The target is the SPOR domain-containing protein from Allobacillus, and the sequence shown may be one domain of it.

Target sequence: MIWVKAQDQDSLLQVNQLLIKGKKIEGIIQWHPLQKWSEIVGKYDSEERAQAVLDDIFRVVEESNGHFVTYTMPEQ

Starting nanobody, numbered sequentially along the chain: QVQLQESGGGLVQAGDSLRLSCTTSGSTGVFIAMGWFRQAPGEEREFGASIRSDGSTKYADSVKGRFTISRDNAKNTVYLQMNSLKAEDTAVYYCAALLRLSPDSTERGLYWGQGTQVTVSS

A model of the two together, with the target as the first chain:
Amino acid sequence: MIWVKAQDQDSLLQVNQLLIKGKKIEGIIQWHPLQKWSEIVGKYDSEERAQAVLDDIFRVVEESNGHFVTYTMPEQ
Amino acid sequence: QVQLQESGGGLVQAGDSLRLSCTTSGSTGVFIAMGWFRQAPGEEREFGASIRSDGSTKYADSVKGRFTISRDNAKNTVYLQMNSLKAEDTAVYYCAALLRLSPDSTERGLYWGQGTQVTVSS
């Protein structure tokens, strides 16, 4: 339900959930009901940094004060 | 497994009110933030309102004064009271939640629901 530009720079993904997996953030894609998809959208130096990135996504959407289309995953 | 379920949408007349509900289910410990977003036909998703665990709220200018977000922690439910509805409020309304499972867990997630349709006829 949110468009995320993954760190690989070639991917724009519509994800339904974003989950912490250790130092990584996994995006869950639900466009294919016959098979659930996920992809790592970011890798970070610590779990704390990954958590901060996830918190930042919600904050950026809140602060858009209007239409929000795409979040670009920080490189670090 | 965390799930969000929106309810309360429907067809109403301009000037009417509706209350949307979003209930979280699954293994959740502490909410950090919850909110409502909407998407009108042919448009991009728009922020509506949010509430954080400290009780602070934020509203988009387009709904300020007409919509009120609230939360019932005992029921794990967030509400959006929508008053003085206008045709331009017609959209699918999505609930979103930023949750922490516990202080000792590395699991934290950002989740959103499947949406509930609100249609306001003039």

Every structure here is a computer model, and every gain or loss in binding is a prediction drawn from such models, not a measurement.

The first variant carried K58Y. Lys58 sits in CDR2, where it made light contact with two acidic target residues, Glu62 and Glu63. The variant was predicted to bind far worse, so the baseline stayed as it was. Tyr58 had no dependable placement in the model. A likely reason is charge: lysine's positive charge suits a pair of glutamates, and tyrosine has none to offer.

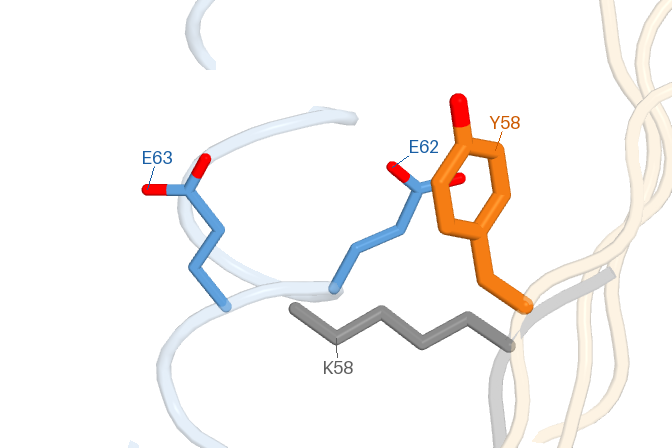
Close-up of K58Y, with the old side chain in gray, the new one in orange and the target's Glu62 and Glu63 in blue. The close-ups each come from a single predicted structure, whose polar contacts are dashed; the text goes by what most predictions agree on, which may be fewer bonds.

Next came a pair of substitutions, R52V in CDR2 and G109Y in CDR3. Arg52 formed a salt bridge with the target's Glu62, while Gly109 lightly touched the target's Leu18, Leu19 and Leu54. Computed binding went down by a large margin, and the baseline was kept. Neither new side chain could be placed with confidence. Valine cannot replace the salt bridge, which may account for some of the loss, but the pair leaves the share of each substitution open.

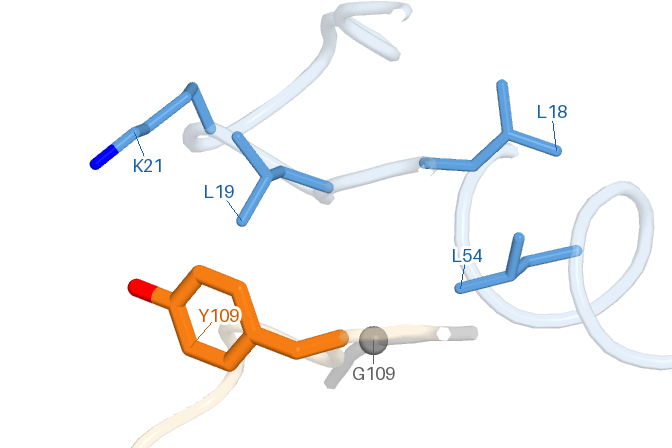
Close-up of G109Y beside the target's Leu18, Leu19, Lys21 and Leu54.

In G35K, a CDR1 glycine that only grazed the target's Phe58 became a lysine. This was predicted to diminish binding severely, and the baseline did not change. The model gave no reliable position for Lys35. Putting a long, charged side chain where there had been none, next to an aromatic residue, probably cost more than it could return.

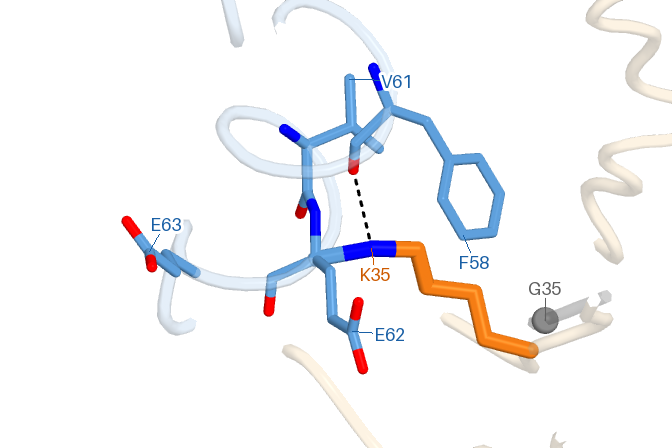
Close-up of G35K with the target's Phe58, Val61, Glu62 and Glu63.

The substitution S50N tested a small CDR2 residue. Ser50 hydrogen-bonded to the target's Glu62 and also rested against it. The variant was predicted to bind far worse, leaving the baseline in place, and the contacts of Asn50 were not resolved. Asparagine is polar too, so lost polarity is a poor explanation. Its larger size may be the problem.

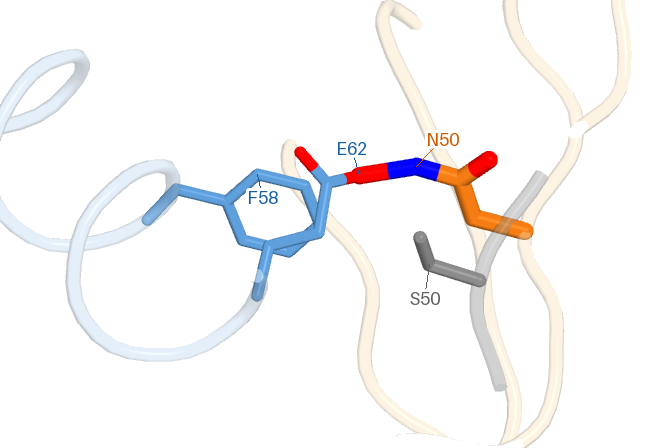
Close-up of S50N with the target's Phe58 and Glu62.

A33Y replaced a small CDR1 residue with a large aromatic one. Ala33 lay against the target's Phe58. Computed binding went down, plainly but less steeply than in the variants before it, and the baseline stood. Tyr33 had no trustworthy pose. Two aromatic rings can pair well, but here the added bulk was perhaps more than the space near Phe58 allowed.

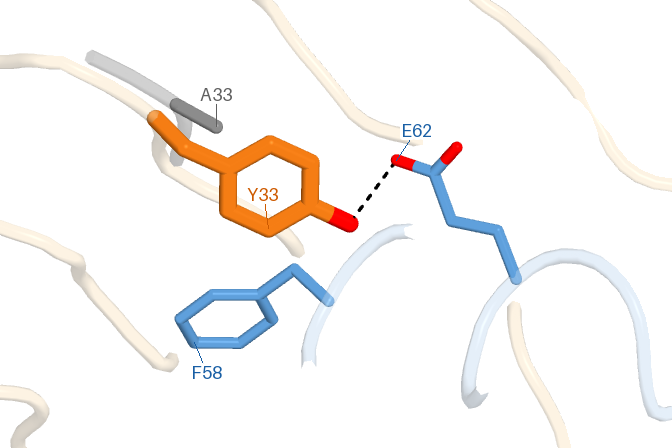
Close-up of A33Y with the target's Phe58 and Glu62.

L98I swapped one greasy CDR3 side chain for another of the same size. Leu98 was in contact with the target's Leu54, Asp55 and Phe58. Computed binding stayed about level, so the baseline was not replaced. Ile98 held on to Leu54 and Phe58 but lost Asp55, while the binder's Trp112 gained a backbone-to-backbone hydrogen bond with the target's Asn16. The similar size and greasiness of the two side chains probably explain the small effect.

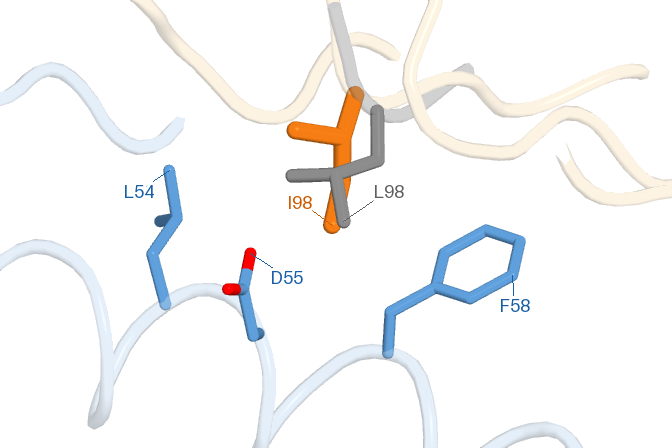
Close-up of L98I with the target's Leu54, Asp55 and Phe58.

With R52F, Arg52 was changed on its own. As before, the arginine formed a salt bridge with the target's Glu62. The variant was predicted to bind far worse, and the baseline remained. Phe52 could not be placed reliably. Phenylalanine is large but uncharged, so the result fits the idea that a positive charge is needed opposite Glu62.

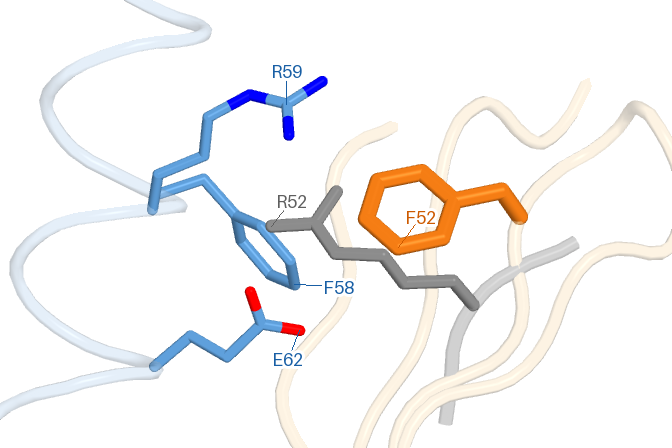
Close-up of R52F with the target's Phe58, Arg59 and Glu62.

T106S trimmed a CDR3 residue that made slight contact with the target's Glu47 and Gln51. Computed binding hardly moved, and the baseline was retained. Ser106 did form a hydrogen bond with Glu47, yet this brought no predicted gain. Threonine and serine are both small and both carry a hydroxyl group, so near equivalence is unsurprising.

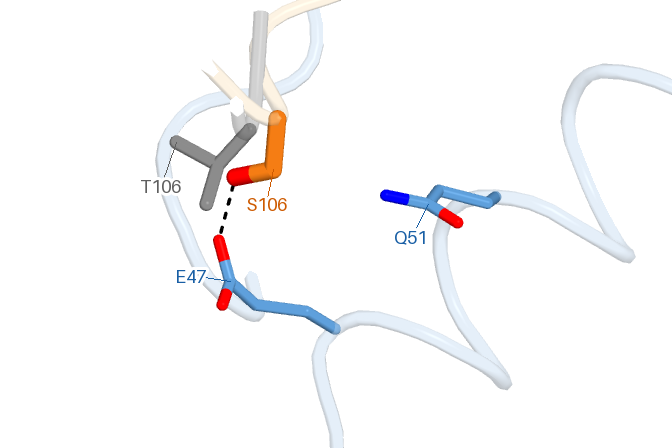
Close-up of T106S with the target's Glu47 and Gln51.

Another variant joined A33L in CDR1 to T106H in CDR3. Ala33 lay against the target's Phe58, and Thr106 brushed Glu47 and Gln51. Together the substitutions were predicted to diminish binding greatly, and the baseline went forward unaltered. Neither new side chain had a settled position. Both are bulkier than the residues they replaced, which may have hurt, but the pair cannot show which one mattered more.

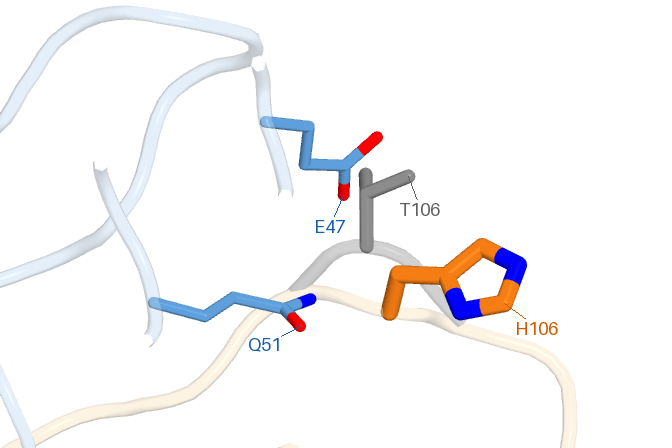
Close-up of T106H with the target's Glu47 and Gln51.

S50W returned to the CDR2 serine that hydrogen-bonded to the target's Glu62 and sat against it, this time putting in a tryptophan. Computed binding went down sharply, and the baseline held. Trp50 had no clear pose. Alongside the result for asparagine, this suggests that the site has little room for anything larger than serine, whether polar or aromatic.

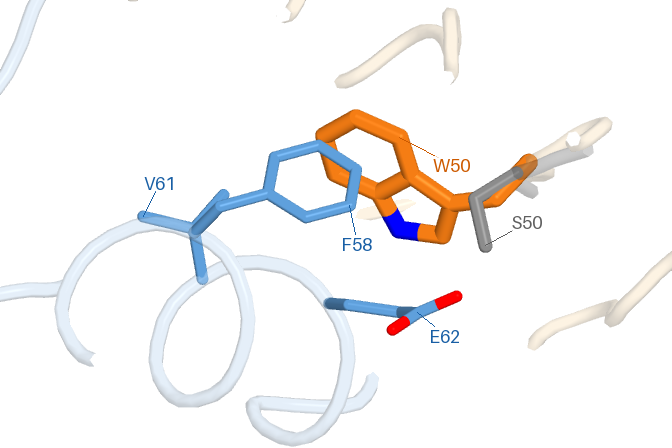
Close-up of S50W with the target's Phe58, Val61 and Glu62.

G35A gave the CDR1 glycine a single methyl group. Gly35 had only grazed the target's Phe58. The variant was predicted to bind better, and A35 became part of the baseline. Ala35 now rested firmly against Phe58. Nearby, the side chain of the binder's Gln39 hydrogen-bonded to the backbone of the target's His67, and Arg45 exchanged its contact with Met1 for one with Val69 and a backbone-to-backbone hydrogen bond with Gly66. A small greasy group probably suits the aromatic Phe58, where a long charged one did not.

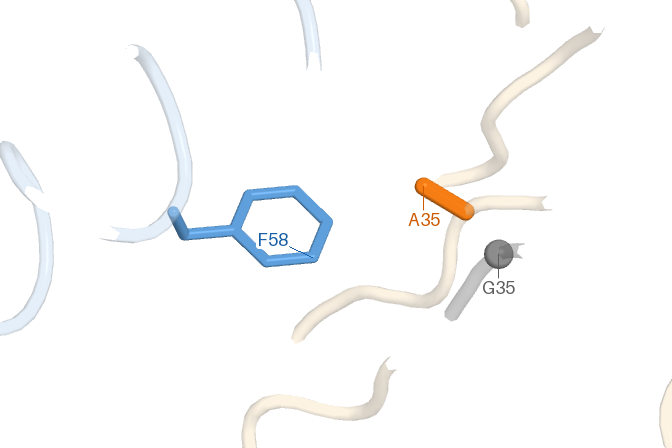
Close-up of G35A with the target's Phe58.

On this new baseline, S50Y was combined with L110M. Ser50 kept its hydrogen bond and contact with the target's Glu62. Leu110, in CDR3, paired backbone to backbone with the target's Leu18 and also touched Leu54, Ile57 and Phe58. The double variant was predicted to bind far worse, so the baseline was still the one with A35. Neither new residue was placed with confidence. Tyr50 repeats the pattern of larger residues failing at that position, which leaves the effect of Met110 unknown.

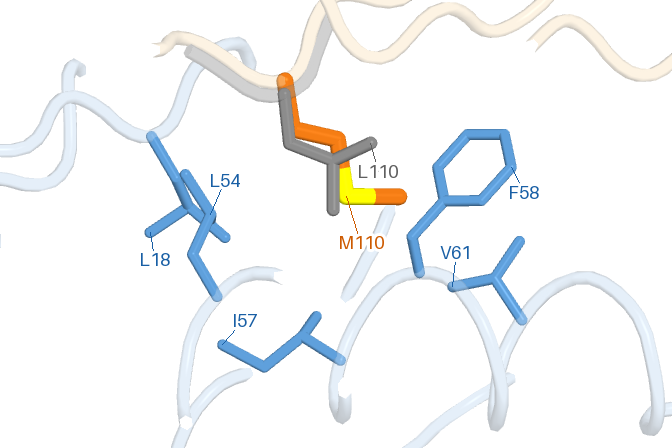
Close-up of L110M with the target's Leu18, Leu54, Ile57, Phe58 and Val61.

L98W enlarged the CDR3 leucine that lay against the target's Leu54, Asp55 and Phe58. This was predicted to weaken binding by a wide margin, and the baseline was unchanged. The model did not settle on a position for Trp98. Since isoleucine had been tolerated here, the size of tryptophan is the likelier fault, not a lack of greasy character.

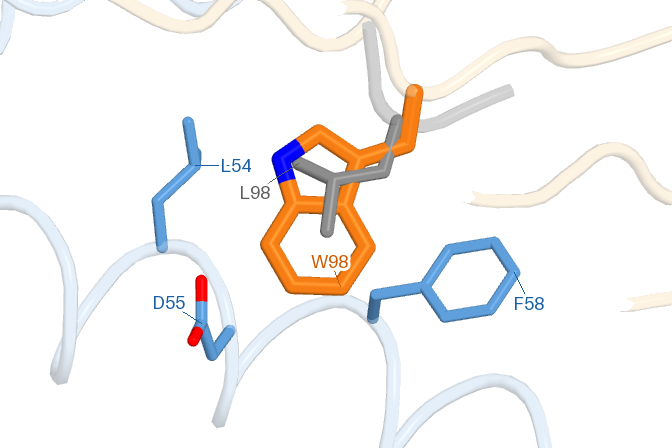
Close-up of L98W with the target's Leu54, Asp55 and Phe58.

A96M lengthened a CDR3 side chain that had made only light contact with the target's Phe58 and Val61. The substitution was predicted to boost binding, and M96 joined A35 in the baseline. Met96 lay well against both target residues. Around it, the binder's Phe37 picked up Phe68, Glu44 moved from Gly66 to Val69, and Arg45 shifted its backbone pairing from Gly66 to Phe68, while Gln39 lost its hydrogen bond to His67. The longer greasy side chain probably covers more of the greasy surface formed by Phe58 and Val61.

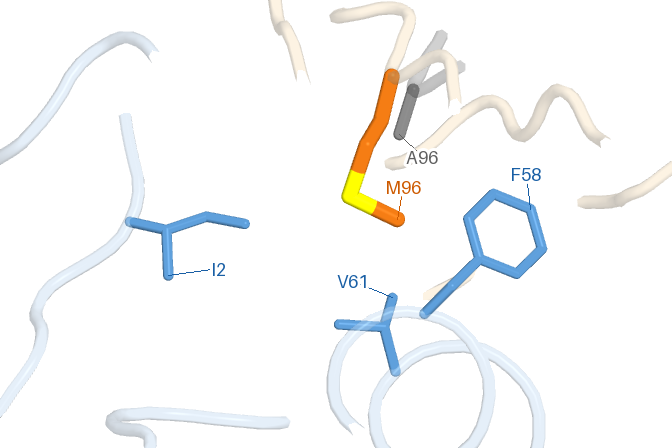
Close-up of A96M with the target's Ile2, Phe58 and Val61.

L110Q put a polar side chain at a greasy CDR3 position. In the current baseline, Leu110 paired backbone to backbone with the target's Leu18 and touched both Leu18 and Ile57. The variant was predicted to bind far worse, and the baseline was kept. Gln110 actually gained hydrogen bonds, from its backbone to Gln17 and from its side chain to the backbone of Leu18, but it lost Ile57. The whole binder also shifted: Lys58 formed a salt bridge with Glu63, while Glu44 let go of His67 and Val69. A polar group facing greasy Ile57 may explain the loss, which the extra hydrogen bonds did not offset.

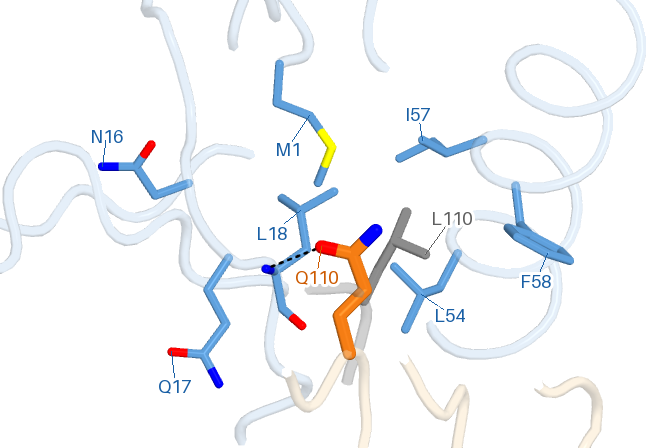
Close-up of L110Q with the target's Met1, Asn16, Gln17, Leu18, Leu54, Ile57 and Phe58.

R52T and L98F were tried together. Arg52 had its salt bridge with the target's Glu62 and now lay against Phe58 as well, while Leu98 touched Asp55 and Phe58. Computed binding went down heavily, and the baseline did not move. Both new side chains lacked a dependable pose. Losing the positive charge at position 52 is a plausible cause, as threonine has none, but the part played by Phe98 cannot be separated.

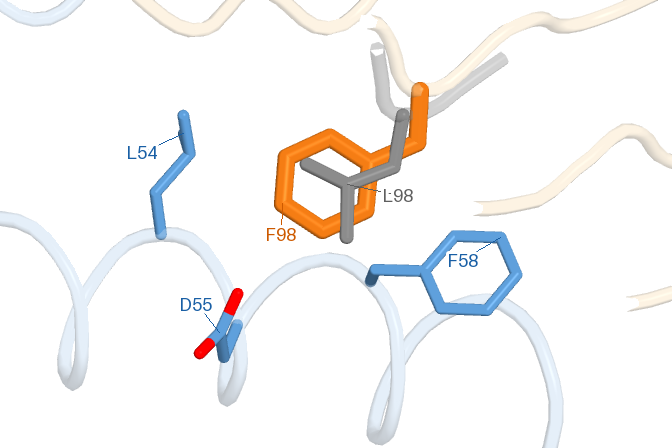
Close-up of L98F with the target's Leu54, Asp55 and Phe58.

Another pair was R52N with L110F. Arg52 again held Glu62 and touched Phe58 on the target, and Leu110 paired with Leu18 and reached Ile57. This variant was predicted to bind far worse, and the baseline survived. Asn52 kept no lasting contact with the target. Phe110, by contrast, preserved the leucine's contacts and added Phe58 and Val61, although Ala35 lost its hold on Phe58. The missing charge at position 52 again offers a likely reason, but whether Phe110 helped or hurt remains unclear.

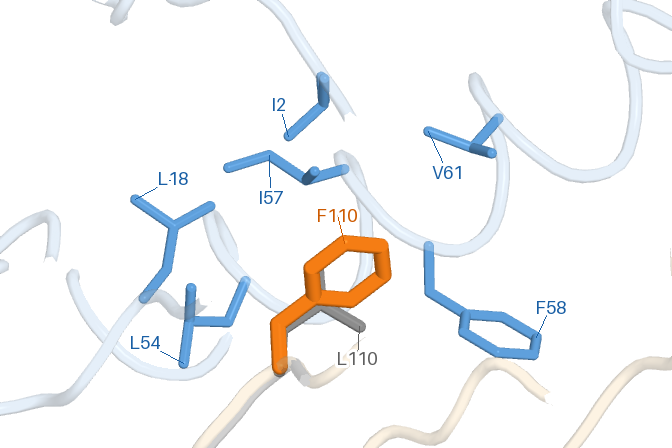
Close-up of L110F with the target's Ile2, Leu18, Leu54, Ile57, Phe58 and Val61.

R108Q and Y111I changed two CDR3 residues at once. Arg108 formed a salt bridge with the target's Asp55, touched Gln51 and paired backbone to backbone with Ile20. Tyr111 lay against Gln17 and Leu19. The double variant was predicted to bind better, and both substitutions entered the baseline. Gln108 kept the Ile20 pairing and the Gln51 contact but gave up Asp55, which the binder's Arg52 then took over with a salt bridge of its own. Ile111 kept only Gln17. That handover may be why losing Arg108's charge was affordable, though the contacts do not reveal which substitution brought the gain.

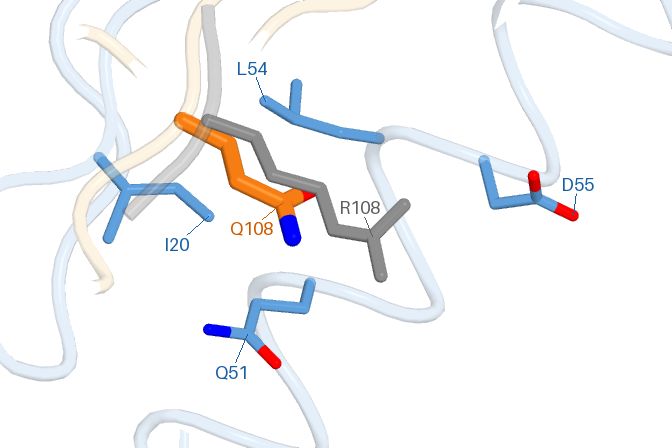
Close-up of R108Q with the target's Ile20, Gln51, Leu54 and Asp55.

The best design overall was this last one, which carries G35A, A96M, R108Q and Y111I. It was predicted to bind far better than the starting nanobody, through an interface modelled with confidence.

Final nanobody: QVQLQESGGGLVQAGDSLRLSCTTSGSTGVFIAMAWFRQAPGEEREFGASIRSDGSTKYADSVKGRFTISRDNAKNTVYLQMNSLKAEDTAVYYCMALLRLSPDSTEQGLIWGQGTQVTVSS

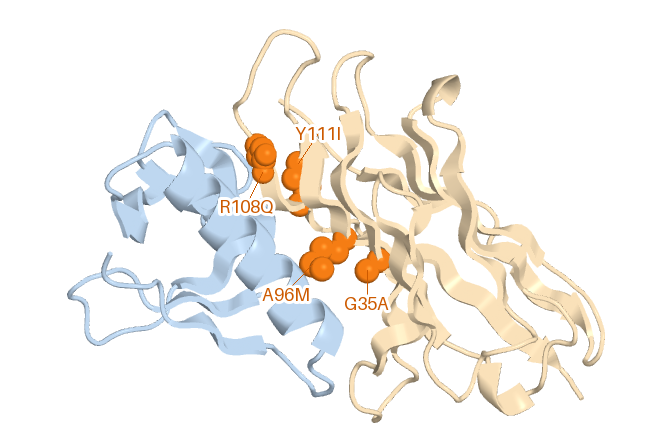
The whole final complex, with the target in pale blue, the binder in pale orange and the side chains that differ from the start as orange spheres.

What this target seems to want is a greasy center with positive charge beside it. The center is formed by the target's Leu54, Ile57, Phe58 and Val61. Against it, the predictions favor alanine over glycine or lysine at position 35, methionine over alanine at 96, and leucine at 98, where isoleucine did about as well and tryptophan far worse. At 110 they favor leucine over glutamine, while methionine and phenylalanine were tried only beside other substitutions and remain unsettled. Alanine at 33 was preferred to tyrosine.

The acidic residues Asp55, Glu62 and Glu63 call for positive charge from CDR2. The predictions favor keeping Arg52, since every variant without it fell far behind, including the one that changed nothing else. They also favor Lys58 over tyrosine, the only alternative tried. Between these two, Ser50 is best left small: asparagine and tryptophan each failed alone, and tyrosine failed in a pair.

Along the target's strand, the backbones of residues 108 and 110 pair with Ile20 and Leu18, so that part of CDR3 is worth preserving. Glutamine at 108 and isoleucine at 111 are favored as a pair, with no verdict on either alone. Position 106 accepts threonine or serine equally well. Above all, the predictions advise against bulk in the tight spots at 50 and 98, polar groups facing the greasy center, and any loss of the positive charge at 52.